# Shaping an antibody against a bacterial cytidyltransferase-like protein

The target is a bacterial protein containing a cytidyltransferase-like domain. Its site combines helical stretches with loops, mixing exposed hydrophobic side chains with charged ones.

Target sequence: MRTVFTNGCFEILHAGHIALLREAARRGHRLVVGLNSDESVLLLKGVGHPLQPVEARKFALESIRYVDEVVVFDEMRVTRLLLELRPNVWVKGGDYTPETLNKSEVAAAKQVGAEIVIVPKVFNVHTSDIMHKLMLTV

Starting antibody Fv: VH: EVQLQQSGADLVKPGASVKLSCTASGFSLGLHYVHWVKQRPEQGLEWIGRILHILGTAKYDPKFQGKATITTDTSSNTAYLQLSSLTSEDTAVYYCASANVDYDYAMNYWGQGTSVTVSS VL: DIQMTQSPASLSASVGETVTITCRASGNIAFELAWYQQKQGKSPQLLVYSGDDLEDGVPSRFSGSGSGTQYSLKINSLQPEDFGSYYCQHYFGYPWTFGGGTKLEIK

Folding the sequences together gives this model.
Amino acid sequence: MRTVFTNGCFEILHAGHIALLREAARRGHRLVVGLNSDESVLLLKGVGHPLQPVEARKFALESIRYVDEVVVFDEMRVTRLLLELRPNVWVKGGDYTPETLNKSEVAAAKQVGAEIVIVPKVFNVHTSDIMHKLMLTV
Amino acid sequence: EVQLQQSGADLVKPGASVKLSCTASGFSLGLHYVHWVKQRPEQGLEWIGRILHILGTAKYDPKFQGKATITTDTSSNTAYLQLSSLTSEDTAVYYCASANVDYDYAMNYWGQGTSVTVSS
Amino acid sequence: DIQMTQSPASLSASVGETVTITCRASGNIAFELAWYQQKQGKSPQLLVYSGDDLEDGVPSRFSGSGSGTQYSLKINSLQPEDFGSYYCQHYFGYPWTFGGGTKLEIK
């Protein structure tokens, strides 16, 4: 059984997230999603985040047909989860390059023998862009 | 000027409690963790715990559960360490230190330390 | 809980020498480690974070290295102001524990 792991804040699910999750699921038999807790999102994105509480974000992810399991984490990075879950594939979104990946996460993935895959964007959608457009209509 | 200012030295009796303060000036503790670190005379550093200032959520080394309580006051940009049921083993210098995402949680600003002496 | 074993506990060296201090974690900490310097009577100061990233203003003669469970702090061309104690600390998970420390004495 090949386990695929991907992670993110998933504050407002949009087409870009769904495309990423579908592509991740295609890389194996079971997709596990690491979900930043409310504290973790706050630390990463600052005051005003998360836009939705972790319980709502988890419920939304678990409702996606490509997702087999959601694991919440409090850290800013998935280093511990990668070492514990030992996935076969770690999928990152197209905003990353090999040079911009966090070295602790890369080291953990290599330690467990996970293939690191950066998937190209299918839709160019970001939560920040959606928020900006909403502010313009208010 | 960026600094963490700690409260002054305390001489306390066994069984009492003490509350130490750590106030940031020149920056907001906001999204910073504030850590508390113990150093006994001629000994190494021990991590007591940390608090996320804006949320007031604390985590502790199990060795200090029940001994230490870390709190925060966002209106005064101050974090606190309360030590209860003091014994001679609590005689130490106590440091506060702040950390944020820019240094990967490492403690990049340190207070000057507060000496606590427990004597009968 | 991850324990940090720091060695040596004390070290004597001359100005100009190169010294290395080592920390071993009881489990993989994947670069989530910092090094601190504490001069006599002073607060600790951050030297290295993320295993090998040098704090701003720290002289380039200091460097961190390692991976997995083993990490080192190297001081090239030791200077008189480098005298003091050195501590590693992991922040991989709670509790965030320190190594036992290394007292560096200059001959």

Binder residues carry HC (heavy chain) or LC (light chain), numbered sequentially along each chain. Unprefixed residues belong to the target. Each design is built on and compared with the best so far, called the working design. All structures and outcomes here are computed, and none is measured in a laboratory.

## HC Y105F / LC F31D

What happens when CDR-H3 loses a hydroxyl and CDR-L1 trades a ring for an acid?

Prediction: Binding weakens sharply. Beforehand, HC Y105 rests on M76 and LC F31 on K103 and A107. Afterward, there is no reliable pose to inspect. Aspartate may suit the hydrophobic A107 poorly, but either swap could be responsible.

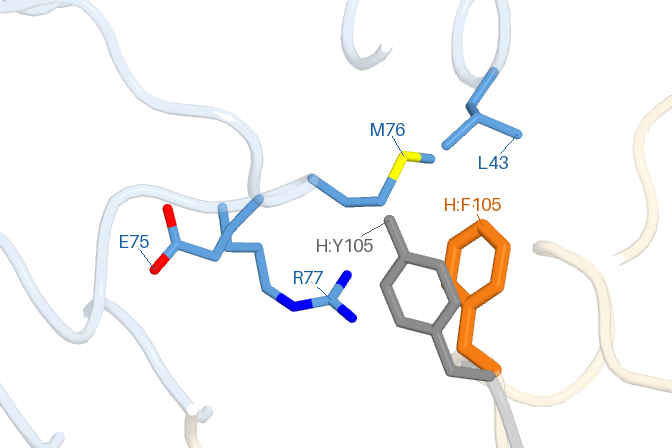
HC Y105F with target L43, E75, M76 and R77, showing the old side chain in gray, the new in orange and target residues in blue. Throughout, dashed lines are the polar contacts of just the one model drawn; the text goes by what most predictions agree on, which may be fewer bonds.

## HC R50Y / HC T57N

Can tyrosine and asparagine serve near the acidic E39?

Prediction: The modelled interaction gets weaker. HC R50 forms a salt bridge with E39, whereas tyrosine finds no lasting contact. HC N57 hydrogen-bonds to E39, which threonine only grazes, and LC N28 and LC E32 gain hydrogen bonds to Q111 and S104. These additions apparently fall short of the cost.

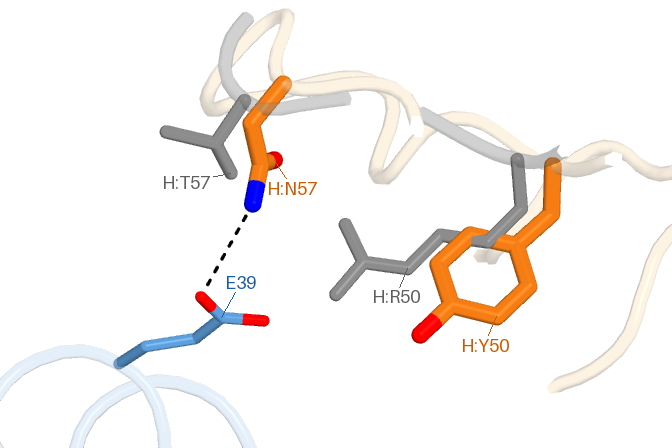
HC T57N and HC R50Y with target E39.

## HC R50D / LC N28L

What follows a charge reversal in CDR-H2 and a leucine in CDR-L1?

Prediction: Binding is essentially unchanged. HC D50 gives up the E39 salt bridge, while LC L28 settles against L83 and Q111, which asparagine hardly reaches. LC E32 and LC D52 add packing on T79 and K103. Either the gains offset the loss, or the bridge contributes little.

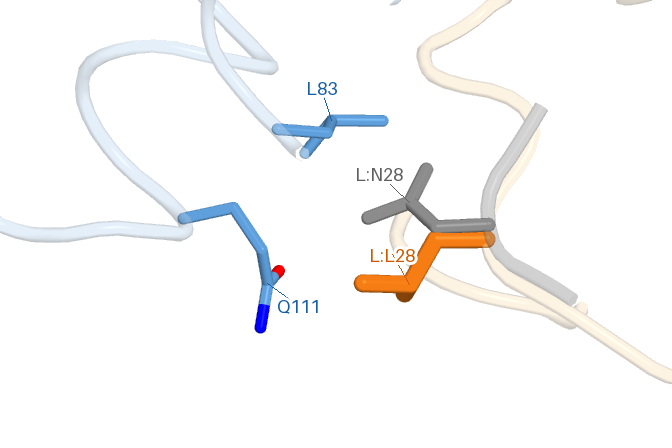
LC N28L with target L83 and Q111.

## LC D52W

Can tryptophan replace an acid in CDR-L2?

Prediction: This design scores far below the working design. LC D52 pairs with the positive K103, and with tryptophan the complex has no dependable pose. The lost charge, the added bulk or both probably explain this.

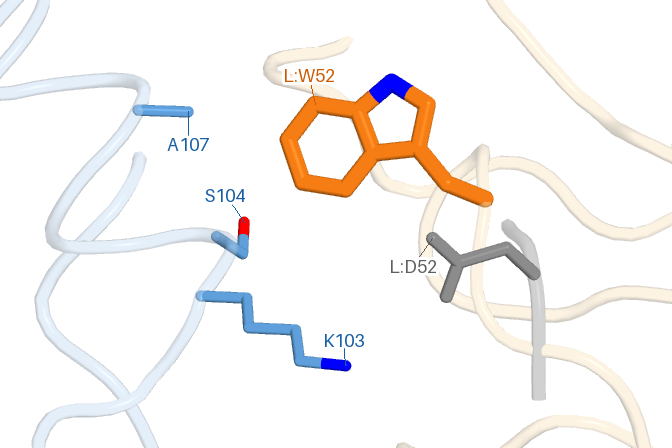
LC D52W with target K103, S104 and A107.

## HC L52F

How does an aromatic ring fare in place of this CDR-H2 leucine?

Prediction: The swap strengthens binding. Leucine touches E39 and L43; phenylalanine keeps both and reaches L42, while HC T57 gains a hydrogen bond to E39. The broader ring likely covers the helix's exposed leucines more fully. This becomes the working design.

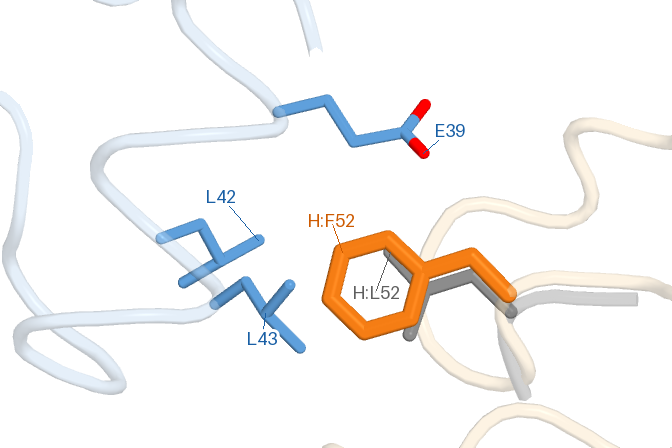
HC L52F with target E39, L42 and L43.

## HC L31K / HC F52R

What do positive charges in CDR-H1 and CDR-H2 do?

Prediction: The modelled interaction becomes much weaker. HC L31 lies against L42 and G46, and HC F52 against E39, L42 and L43. Their replacements yield no trustworthy pose. Although E39 is acidic, the surrounding surface is largely nonpolar and plausibly a poor home for charges.

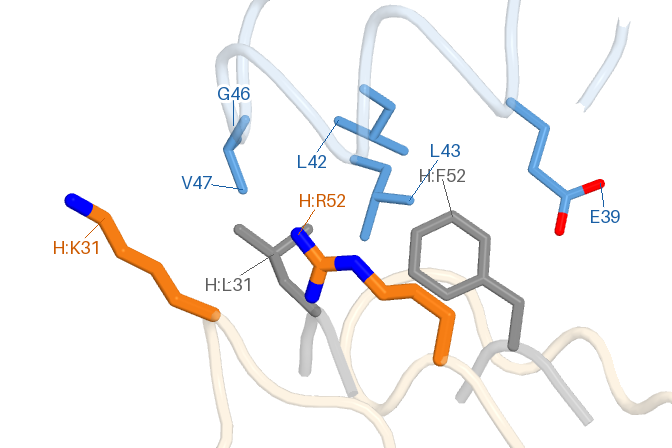
HC F52R and HC L31K with target E39, L42, L43, G46 and V47.

## HC I54V / LC F31L

What comes of smaller hydrophobic side chains in CDR-H2 and CDR-L1?

Prediction: The pair scores above the working design and is carried forward. HC V54 only brushes L42, where isoleucine packs against it. LC L31 keeps phenylalanine's contacts with K103 and A107, and LC A30 loses its packing on S104. These contacts do not explain the gain.

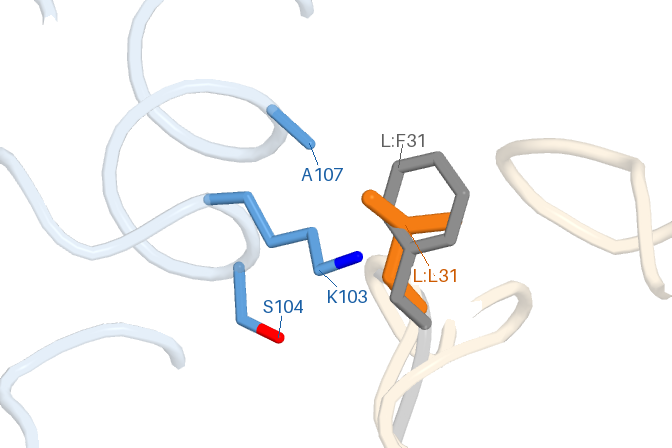
LC F31L with target K103, S104 and A107.

## HC V101I / LC N28E

Does lengthening a side chain in CDR-H3 and another in CDR-L1 matter?

Prediction: Binding stays about level. HC I101 adds L44 to valine's contact with M76. LC E28 stays against L83 but loses asparagine's hydrogen bond to Q111. The effects may cancel, and neither swap is kept.

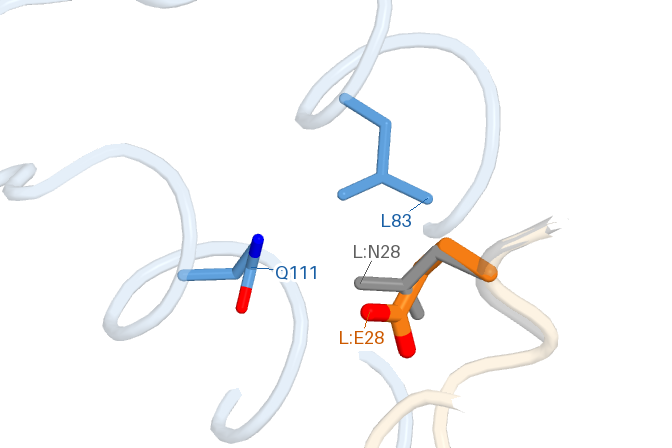
LC N28E with target L83 and Q111.

## HC Y105L / LC F92L

How do leucines compare with aromatic rings in CDR-H3 and CDR-L3?

Prediction: The modelled interaction gets stronger, and both swaps join the working design. Each leucine keeps its predecessor's partners: L43 and M76 for HC L105, and T79, R80 and L83 for LC L92. Elsewhere, HC K59 gains a salt bridge to D74, HC V101 reaches L43, and LC N28 packs against Q111. Smaller side chains may let the surfaces settle closer, though neither swap can take sole credit.

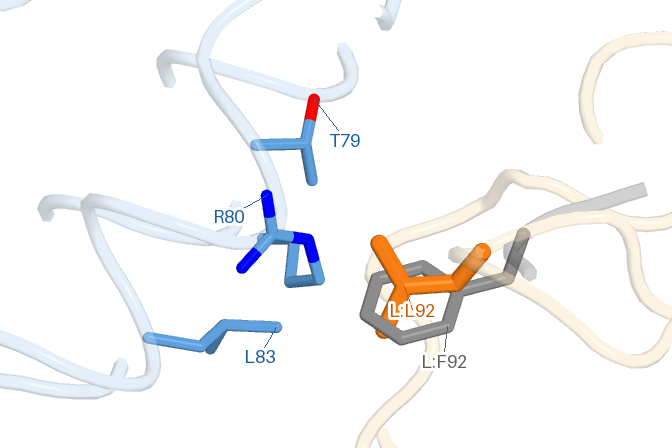
LC F92L with target T79, R80 and L83.

## HC L31I / LC A30F

What results from isoleucine in CDR-H1 and a ring replacing alanine in CDR-L1?

Prediction: Binding weakens. HC I31 retains L42 and G46. LC F30 keeps alanine's A108 contact and backbone hydrogen bond to S104, and spreads onto T79, L83, A107 and Q111. HC V101 and LC E32 also gain contacts. However, HC Y33 loses its hydrogen bond to E39, HC K59 its bridge to D74, and LC N28 its packing on L83. The ring may shift the whole antibody, trading distant contacts for local ones.

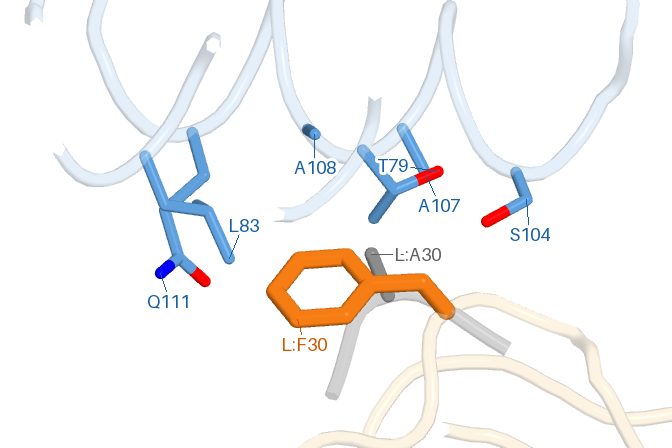
LC A30F with target T79, L83, S104, A107, A108 and Q111.

## LC L31G / LC G93D

What if CDR-L1 gains a glycine while CDR-L3 trades one for an acid?

Prediction: The design scores roughly even with the working design, which stays. LC G31 loses leucine's K103 contact and merely skims S104. LC G93 scarcely meets E75 and R80; aspartate presses against R80 but sits near the like-charged E75 and E84. Attraction and repulsion may balance.

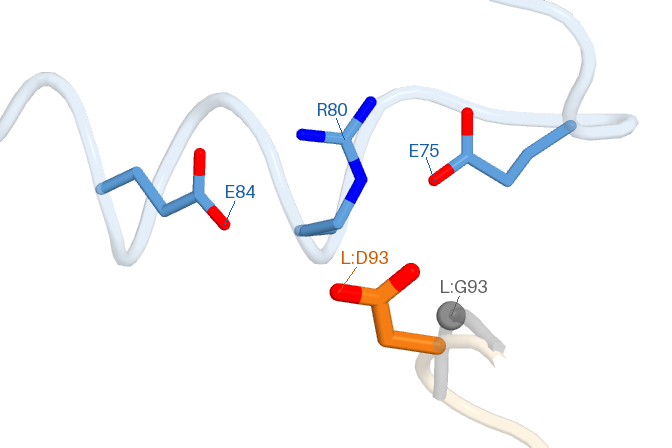
LC G93D with target E75, R80 and E84.

## HC R50I / HC K59R

What happens when CDR-H2's arginine moves to another position?

Prediction: The modelled interaction holds steady. HC I50 loses the E39 salt bridge and makes no consistent contact. HC R59 keeps lysine's bridge to D74 and also reaches E39, so it may take over the vacated role. The working design is retained.

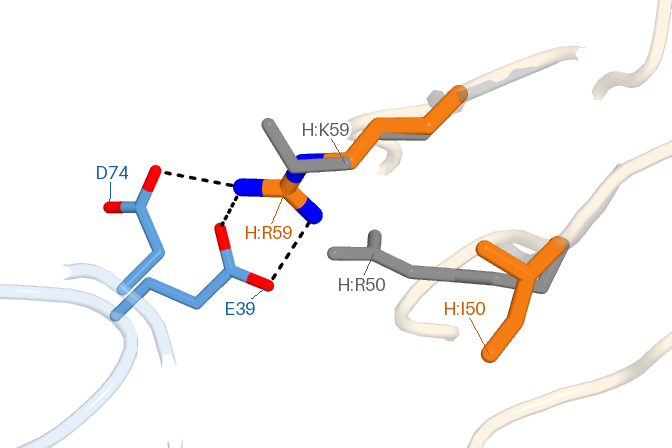
HC K59R and HC R50I with target E39 and D74.

## LC D52E

Does the length of this CDR-L2 acid matter?

Prediction: Binding changes little, and the swap is not adopted. Glutamate bridges to K103 just as aspartate does, suggesting that the flexible lysine accommodates either length.

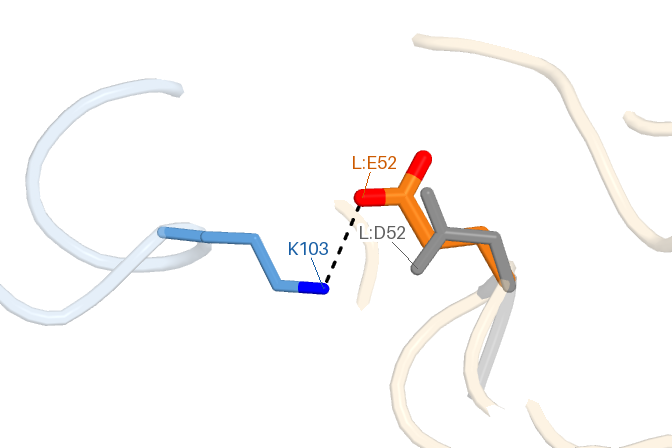
LC D52E with target K103.

## HC V101W / LC E32D

How do a bulkier CDR-H3 residue and a shorter CDR-L1 acid fare?

Prediction: This design scores below the working design. HC W101 loses valine's packing on L43 and M76, and HC L105 also leaves L43. LC E32 bridges to R77, hydrogen-bonds to T79 and rests on T79 and S104; aspartate makes only a hydrogen bond to S104. Tryptophan may be too large and aspartate too short, but their effects cannot be separated.

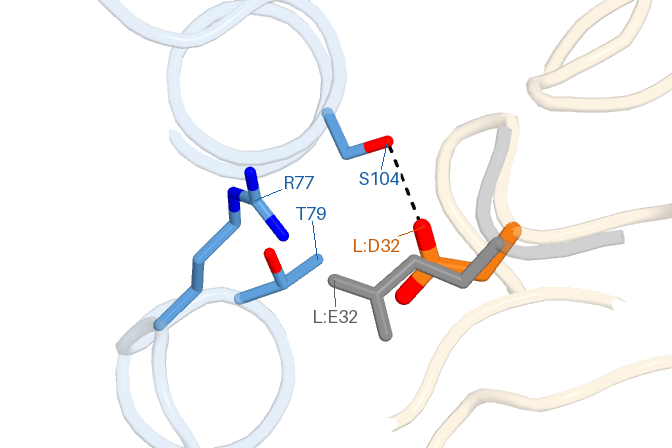
LC E32D with target R77, T79 and S104.

## The best design

The best design carries HC L52F / HC I54V / HC Y105L / LC F31L / LC F92L. It is predicted to bind far more strongly than the start, with a confidently modelled interface.

Its sequence: VH: EVQLQQSGADLVKPGASVKLSCTASGFSLGLHYVHWVKQRPEQGLEWIGRIFHVLGTAKYDPKFQGKATITTDTSSNTAYLQLSSLTSEDTAVYYCASANVDYDLAMNYWGQGTSVTVSS VL: DIQMTQSPASLSASVGETVTITCRASGNIALELAWYQQKQGKSPQLLVYSGDDLEDGVPSRFSGSGSGTQYSLKINSLQPEDFGSYYCQHYLGYPWTFGGGTKLEIK

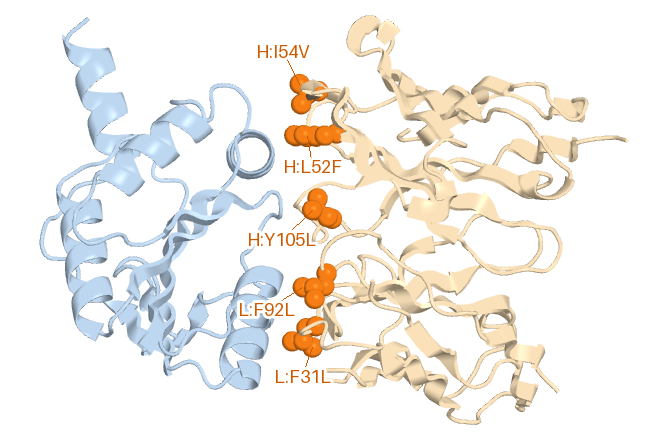
The whole final complex, with the target in pale blue, the binder in pale orange and side chains that differ from the start as orange spheres.

## What this target wants

The predictions favor hydrophobic cover over L42, L43 and M76, supplied by HC L31, HC F52, HC V54, HC L55, HC V101 and HC L105. Phenylalanine at HC 52 is the only gain traced to a single swap. Elsewhere, moderate size is favored, including leucine at LC 31 against K103 and at LC 92 against T79, R80 and L83.

Around this packing, the favored designs match the target's charges. LC D52 and LC D53 meet K103, with glutamate also accepted at LC 52. HC D104 and LC E32 meet R77. E39 takes hydrogen bonds from HC Y33 and HC T57 and a salt bridge from HC R50, though that arginine appears replaceable. Lysine or arginine at HC 59 serves D74.

The predictions argue most clearly against tryptophan at LC 52. Paired swaps also suggest avoiding positive charges at HC 31 and HC 52, aspartate at LC 31 or LC 32, and large rings at HC 50, HC 101 or LC 30. Extra contacts alone do not guarantee stronger predicted binding.